The surface this minibinder covered on MarR, the multiple antibiotic resistance protein from Pseudomonadota, combined an alanine-rich patch, a neighbouring loop and a cluster of arginines. All structures and outcomes here came from computational prediction, with nothing measured at the bench.

Target sequence: MNDSFSDGGNPPAVSYNIGRLDRAVSRRLAEALKPVGVSLPQFTMLSHLERRGATANAALAARSFISPQAANQIVNTMMAHGWVAKRGAPNHGRMVLIDLTDEGREVYRRCMSAAEECEEKMLRGLTPESVMMFKATVQRLLDNLRGV

Starting binder, 71 residues: MSFKEELRREKRIEFDYIFERLADPNVSSETKKALLRLAEELFIEFMELGGDDDDEDDYEIIKELVEDSQR

Predicted starting complex, target first:
């Protein structure tokens, strides 16, 4: 929303500030992950796998908002590191699922430690009540946008 | 893992299958519509089994993928 940063007046639109916040959080997470040796797209996929379990490449791609080709490249890199492995899907013998290895789960735990530090810095100065209200508001916005 | 959790996991594999089918550039528009109907049925089953926001987001993504391909 380009008119959101006029000097004289109107406060920036909520959607404009959501974009600014997303970019700021992403940059800090990417920086925090560097010592772990994990890129932000890799961390995102490791997170999906930890939350959902073994997952097909197209589903990882869709949930990450990237192409299946881009997802496959990231998966191949993570396989080369030993973080993920492929296995057959139950009842879908032609479908291949990607799953975390034990090493992948350990790497993910290190990523989560780094991400928690970023979270603490971002929330500094906020009360627990303020954080809870913010989470509830974000959820309401997500609910409002479903089906649009 | 409880019986309901096992059923949810099996149903999530079916969503993964739908995503794999939609990623095929040769899949027909008629097949995409059939996959959307299957996703809707799976979504209803997920919510009965205690589905969450991630399951709802999967269904929304499938709807968008089918709608975009029809434009």
């Amino acid at each position: 929303m380009n008119d959101s940063f006029s000097d004289g007046g109107n406060p920036p639109a909520v959607s404009y500030n959501i974009g600014r916040l997303d970019r700021a959080v992403s940059r800090r997470l990417a920086e925090a992950l560097k010592p772990v040796g994990v890129s932000l797209p890799q961390f995102t996929m490791l997170s999906h796998l930890e939350r959902r379990g073994a997952t097909a490449n197209a589903a990882l791609a869709a949930r990450s908002f990237i192409s299946p080709q881009a997802a496959n490249q990231i998966v191949n890199t993570m396989m080369a590191h030993g973080w993920v492995a492929k296995r057959g899907a139950p009842n879908h013998g032609r479908m291949v699922l990607i799953d975390l290895t034990d090493e992948g789960r350990e790497v993910y735990r290190r990523c989560m430690s780094a991400a928690e530090e970023c979270e603490e810095k971002m929330l500094r100065g906020l009360t627990p009540e303020s954080v809870m209200m913010f989470k509830a508001t974000v959820q309401r916005l997500l609910d409002n946008l479903r089906g649009v | 893992m409880s019986f309901k959790e096992e059923l949810r996991r099996e149903k999530r594999i079916e969503f993964d299958y739908i995503f794999e089918r939609l990623a095929d550039p040769n899949v027909s528009s008629e097949t995409k519509k059939a996959l959307l109907r299957l996703a809707e049925e799976l979504f209803i089953e997920f919510m009965e089994l205690g589905g969450d926001d991630d399951d709802e987001d999967d269904y929304e993504i499938i709807k968008e993928l089918v709608e975009d391909s029809q434009r």

Initially, binder helix 1 laid D16, F19 and E20 across the target's alanine patch, while acidic helix 3 faced target R51, R52, R63 and R146. Each step changed binder residues in the best design so far and was judged against it.

The first step, F19N/E20S/D53E, gave a large predicted loss, with no reliable placement of the binder. F19 had covered target A58, A59 and A62, and E20 had hydrogen-bonded to the target backbone at N57 and A58. Smaller polar replacements probably covered this patch poorly.

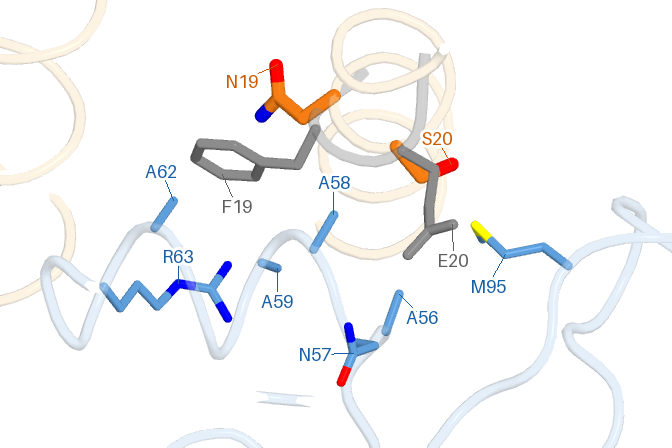
E20S and F19N overlaid on the earlier pose near target N57, A58 and A62, with old side chains gray, new ones orange and target residues blue. In every panel, a dashed line is a polar contact in that particular model; some don't hold up in repeat predictions, and the text doesn't count them.

D16N/E20D left predicted binding about the same and was not kept. N16 retained the hydrogen bond to target A56's backbone but lost the salt bridge to target R63. The shorter D20 touched only target M95, so glutamate's backbone bonds seemed dispensable in this combination.

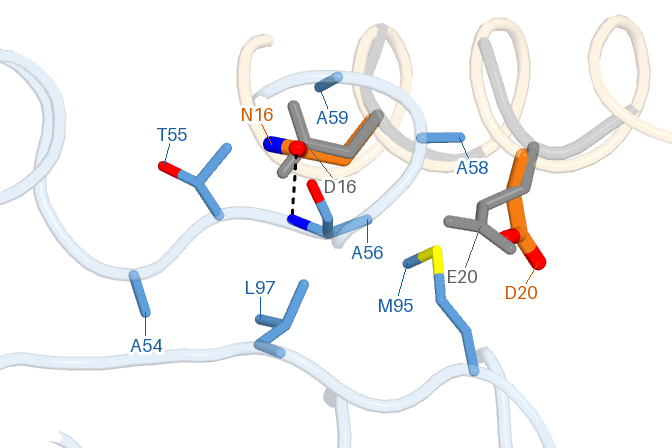
D16N and E20D beside target A56, A58 and M95.

I13M/D16R/D54S was predicted to weaken binding sharply, and no dependable complex emerged. Arginine may have been too bulky and too positive where D16 had paired with target R63, and serine could not replace D54's salt bridge to target R51.

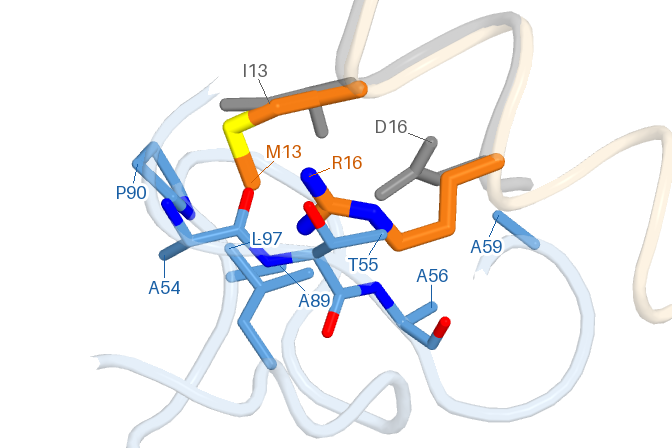
D16R and I13M overlaid on the earlier pose near target A56, A59 and P90.

I13L/E56R brought a predicted gain and was carried forward. L13 kept its contact with target P90 and added L97, while position 56 traded a salt bridge with target R146 for a like-charge approach. Better hydrophobic packing may have outweighed that repulsion, though neither change was tested alone.

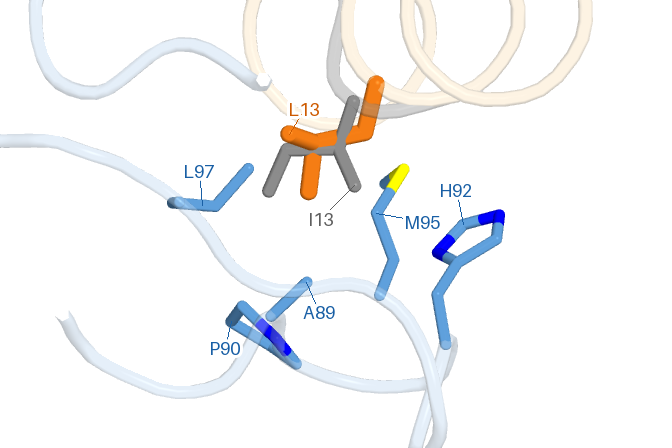
I13L beside target P90, H92 and L97.

E14Y/I61V was expected to make a weaker binder. Y14 rested against target H92, where glutamate had made a hydrogen bond. Valine, one carbon smaller than isoleucine, only grazed target A62 and no longer reached target R63. Either difference could have mattered.

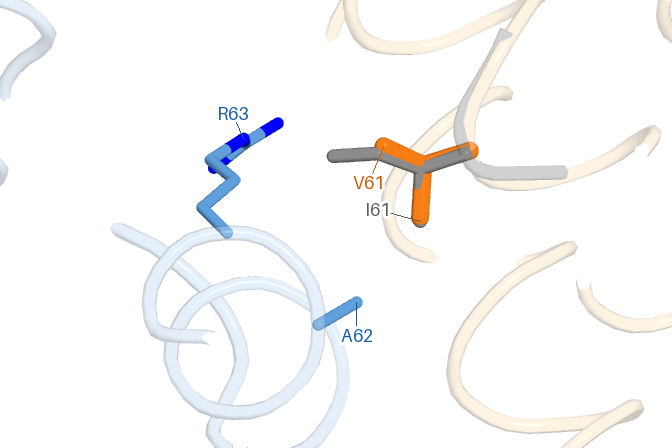
I61V beside target A62 and R63.

With E20K/R56L came a large predicted loss and no trustworthy binding arrangement. Lysine's side chain cannot accept hydrogen bonds as E20 presumably had from the target backbone, although the loss could not be separated from the change beside target R146.

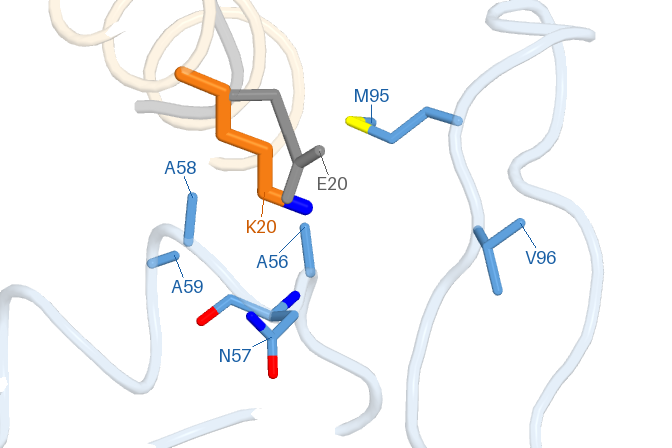
E20K overlaid on the earlier pose near target N57, A58 and M95.

R12Q/D54T/I61Q was predicted to weaken binding. Q12 replaced a like-charge encounter with a hydrogen bond to target R52's backbone, and Q61 bonded to target A62's backbone. These apparently did not repay the loss of D54's salt bridge to target R51 and I61's packing against target R63.

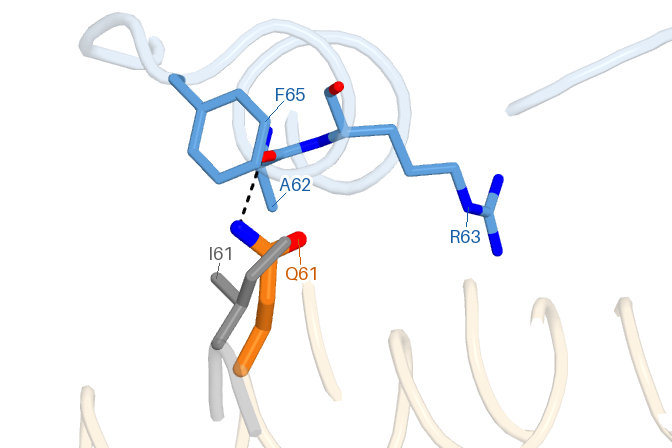
I61Q beside target A62, R63 and F65.

I61L/K63I made no appreciable difference to predicted binding and was set aside. L61 reached target F65 as well as A62 and R63, while binder position 63 lost a glancing contact with target G147. Broader packing brought no net benefit here.

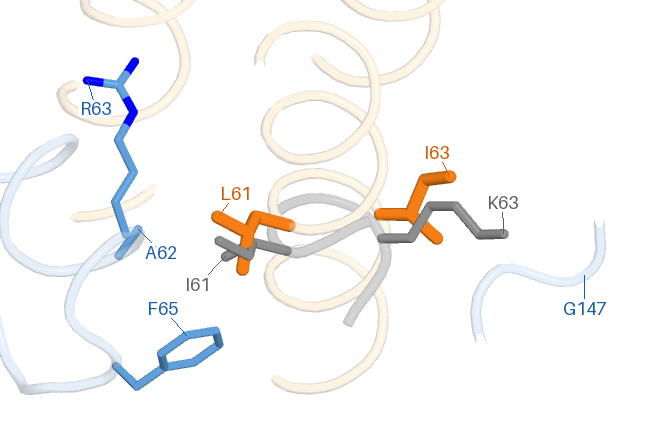
I61L and K63I with target A62, R63, F65 and G147.

D16N/I61L was predicted to strengthen binding, and both changes were kept. N16 gave up the salt bridge to target R63 but held the bond to target A56's backbone, and L61 again reached target F65. Each change had already appeared in a neutral pair, so their value apparently depended on the surrounding sequence.

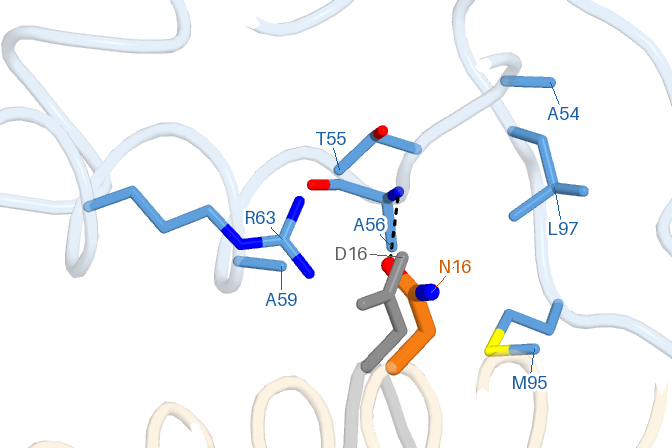
D16N beside target T55, A56, R63 and M95.

D54I/L61Q produced a large predicted loss. Isoleucine still touched target R52 but could not keep aspartate's salt bridges to target R51 and R52. Q61 hydrogen-bonded to target A62 while losing target R63 and F65. Once more, a hydrogen bond seemed poor compensation for charge pairing and hydrophobic contact.

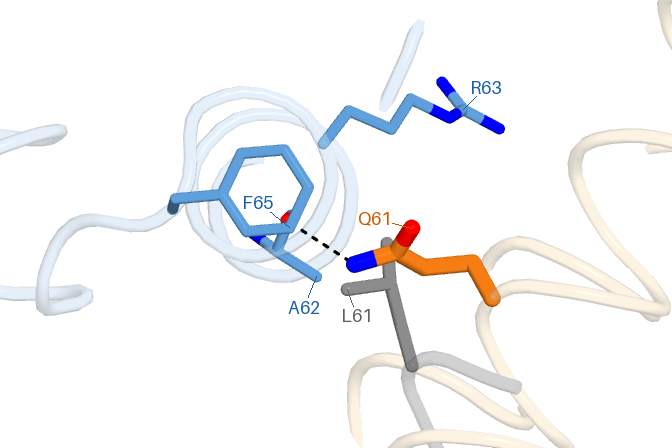
L61Q beside target A62, R63 and F65.

A much weaker binder was expected from E20R/R56D, which could not be placed with confidence. Binder R56 had only skimmed the target, whereas E20 had fitted against target A56, A58 and M95, making the bulky positive residue at 20 the likelier cause.

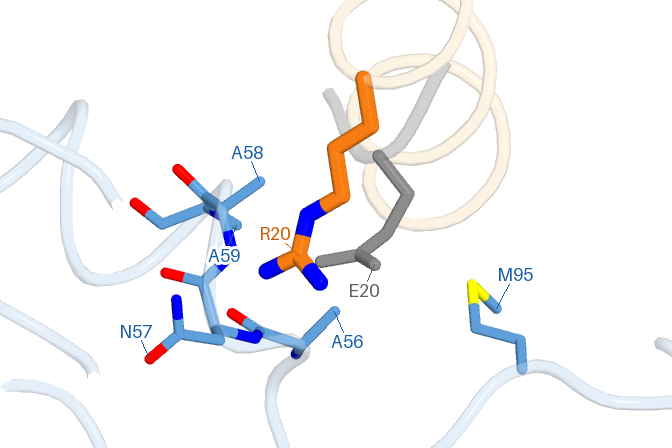
E20R overlaid on the earlier pose near target A56, A58 and M95.

D54A/D58G was predicted to weaken binding greatly, leaving the binder's position uncertain. Between them, these aspartates had formed salt bridges with target R51, R52 and R63. Removing both probably undid the charge match, and glycine may also have loosened helix 3.

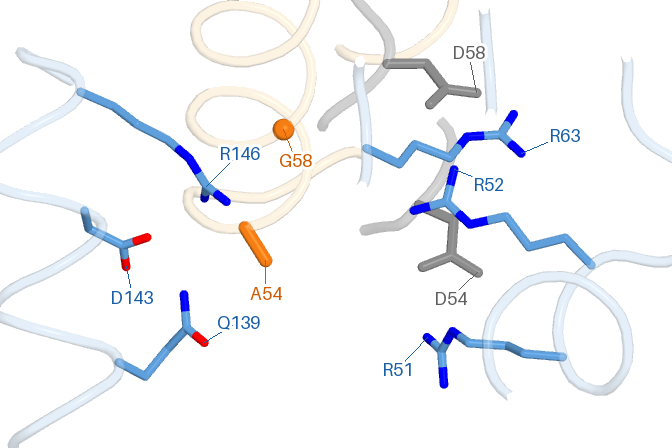
D54A and D58G overlaid on the earlier pose near target R51, R52 and R63.

R8I/K63R yielded a predicted gain and became the best design so far. Neither position touched the target consistently before or after. A backbone hydrogen bond appeared between binder D54 and target R52, but the contacts offered no direct explanation.

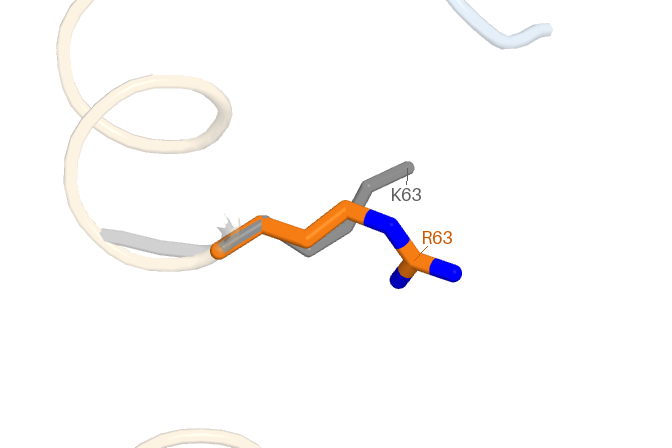
K63R on the binder, with no target residue close enough to draw.

For N16L/E20L, the prediction was a large loss, with no convincing complex. Both original side chains had hydrogen-bonded to the target backbone between A56 and A58. Leucine cannot do this, and may have buried those polar groups without partners.

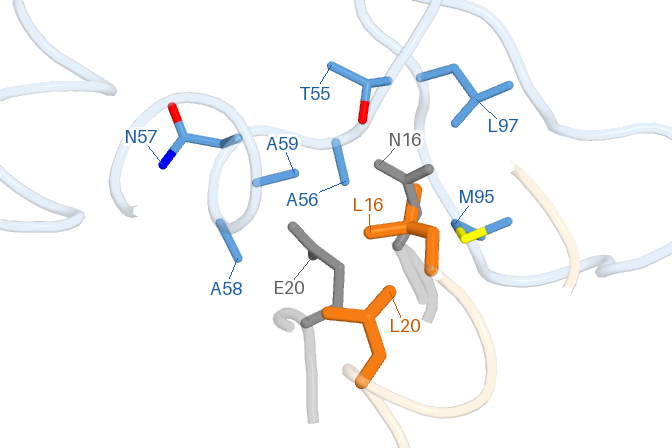
N16L and E20L with target A56, N57, A58 and M95.

F19Y/E20P was expected to bind far more weakly. Y19 covered the same target alanines as phenylalanine, but P20 touched only target A58 and lost the backbone hydrogen bonds. Proline may also have distorted helix 1, and a cost from tyrosine's hydroxyl could not be excluded.

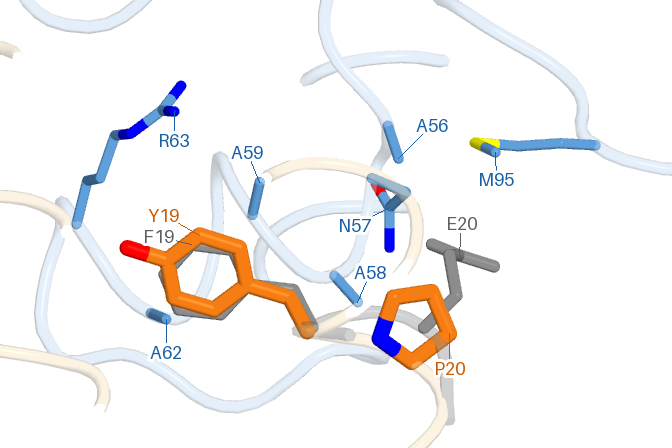
F19Y and E20P beside target A58, A59 and A62.

E20K/D53E came out as a predicted loss. K20 retained only the contact with target M95. E53 gained a salt bridge to target R146, which aspartate had merely brushed, but also approached the target's negative D143. The loss was milder than with E20K/R56L, suggesting that context mattered.

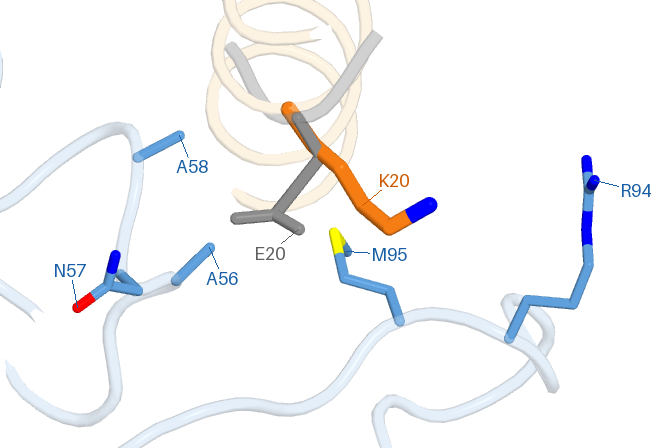
E20K beside target N57, A58 and M95.

F19L/E60S was predicted to weaken binding considerably. L19 still met target A58 and A59 but fell short of A62, suggesting that the ring's reach was useful. S60 stayed against target R146, though without glutamate's complementary charge.

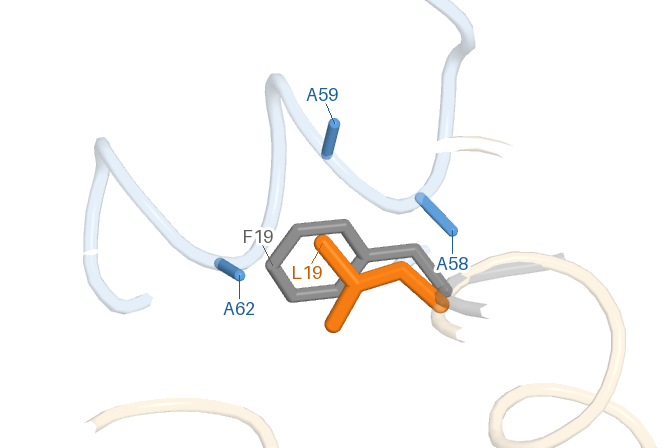
F19L beside target A58, A59 and A62.

F15L/D57E/E60F was expected to be a stronger binder and was carried forward. F60 lay against target R146 and added V148, plausibly because an aromatic ring suits both arginine's flat end and valine's methyl groups. The longer E57 kept its salt bridge to target R146 and also reached target R63, while L15 just grazed target R52. No single change could be credited.

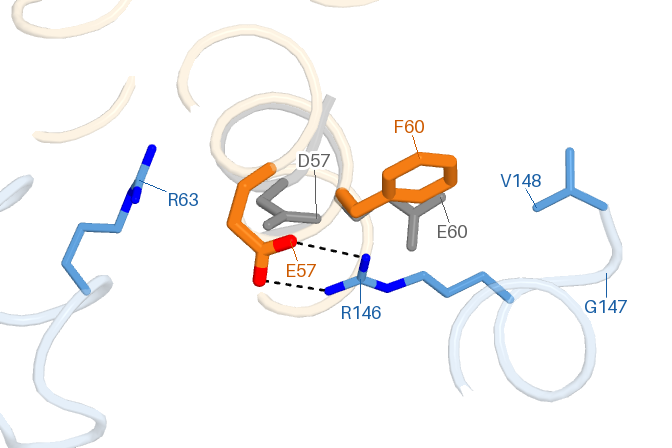
E60F and D57E beside target R63, R146 and V148.

F60Y/R63K/E64P led to a large predicted loss. Y60 lost contact with target V148. Binder R63 had hydrogen-bonded to target R146's backbone and binder E64 had paired with its charge, but neither replacement held a lasting contact. Proline may also have disrupted helix 3.

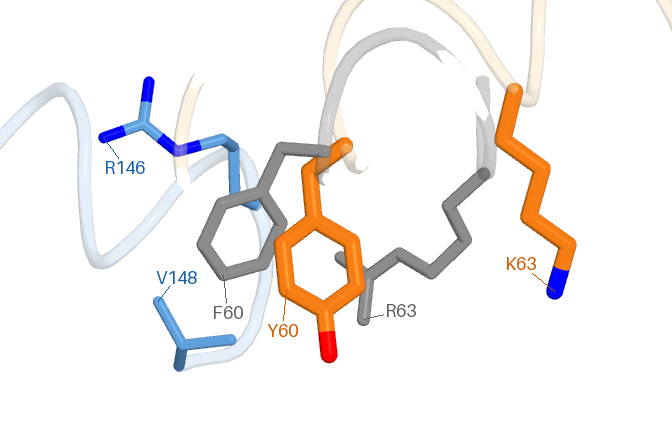
F60Y and R63K beside target R146 and V148.

The best design overall carried R8I/I13L/F15L/D16N/E56R/D57E/E60F/I61L/K63R. Its interface was confidently modelled, and it was predicted to bind far more strongly than the starting design.

Final sequence: MSFKEELIREKRLELNYIFERLADPNVSSETKKALLRLAEELFIEFMELGGDDDDREDYFLIRELVEDSQR

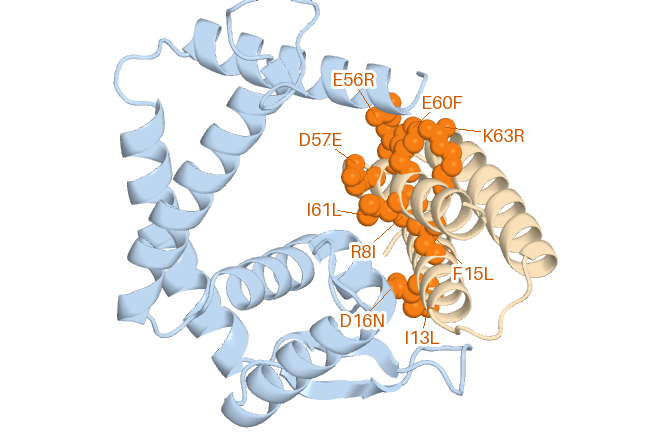
The whole final complex, with the target pale blue, the binder pale orange and side chains that differ from the start as orange spheres.

On binder helix 1, the predictions favored leucine at 13 against target P90, a compact hydrogen-bonding residue such as asparagine at 16, and phenylalanine at 19 across the target's alanines. Position 20 did best with an acid: glutamate reached the target backbone, and aspartate was tolerated alongside D16N.

On helix 3, they favored acids at 54, 57, 58 and 64 facing the target's arginines, together with leucine at 61 against target A62 and R63 and phenylalanine at 60 against target R146 and V148.

They disfavored designs with positive charges or leucines at binder positions 16 and 20, smaller residues at 19, no acid at 54, valine or glutamine at 61, or proline or glycine introduced into the contact helices. Because the changes always came in groups, these preferences were better supported as a pattern than as rules for single residues.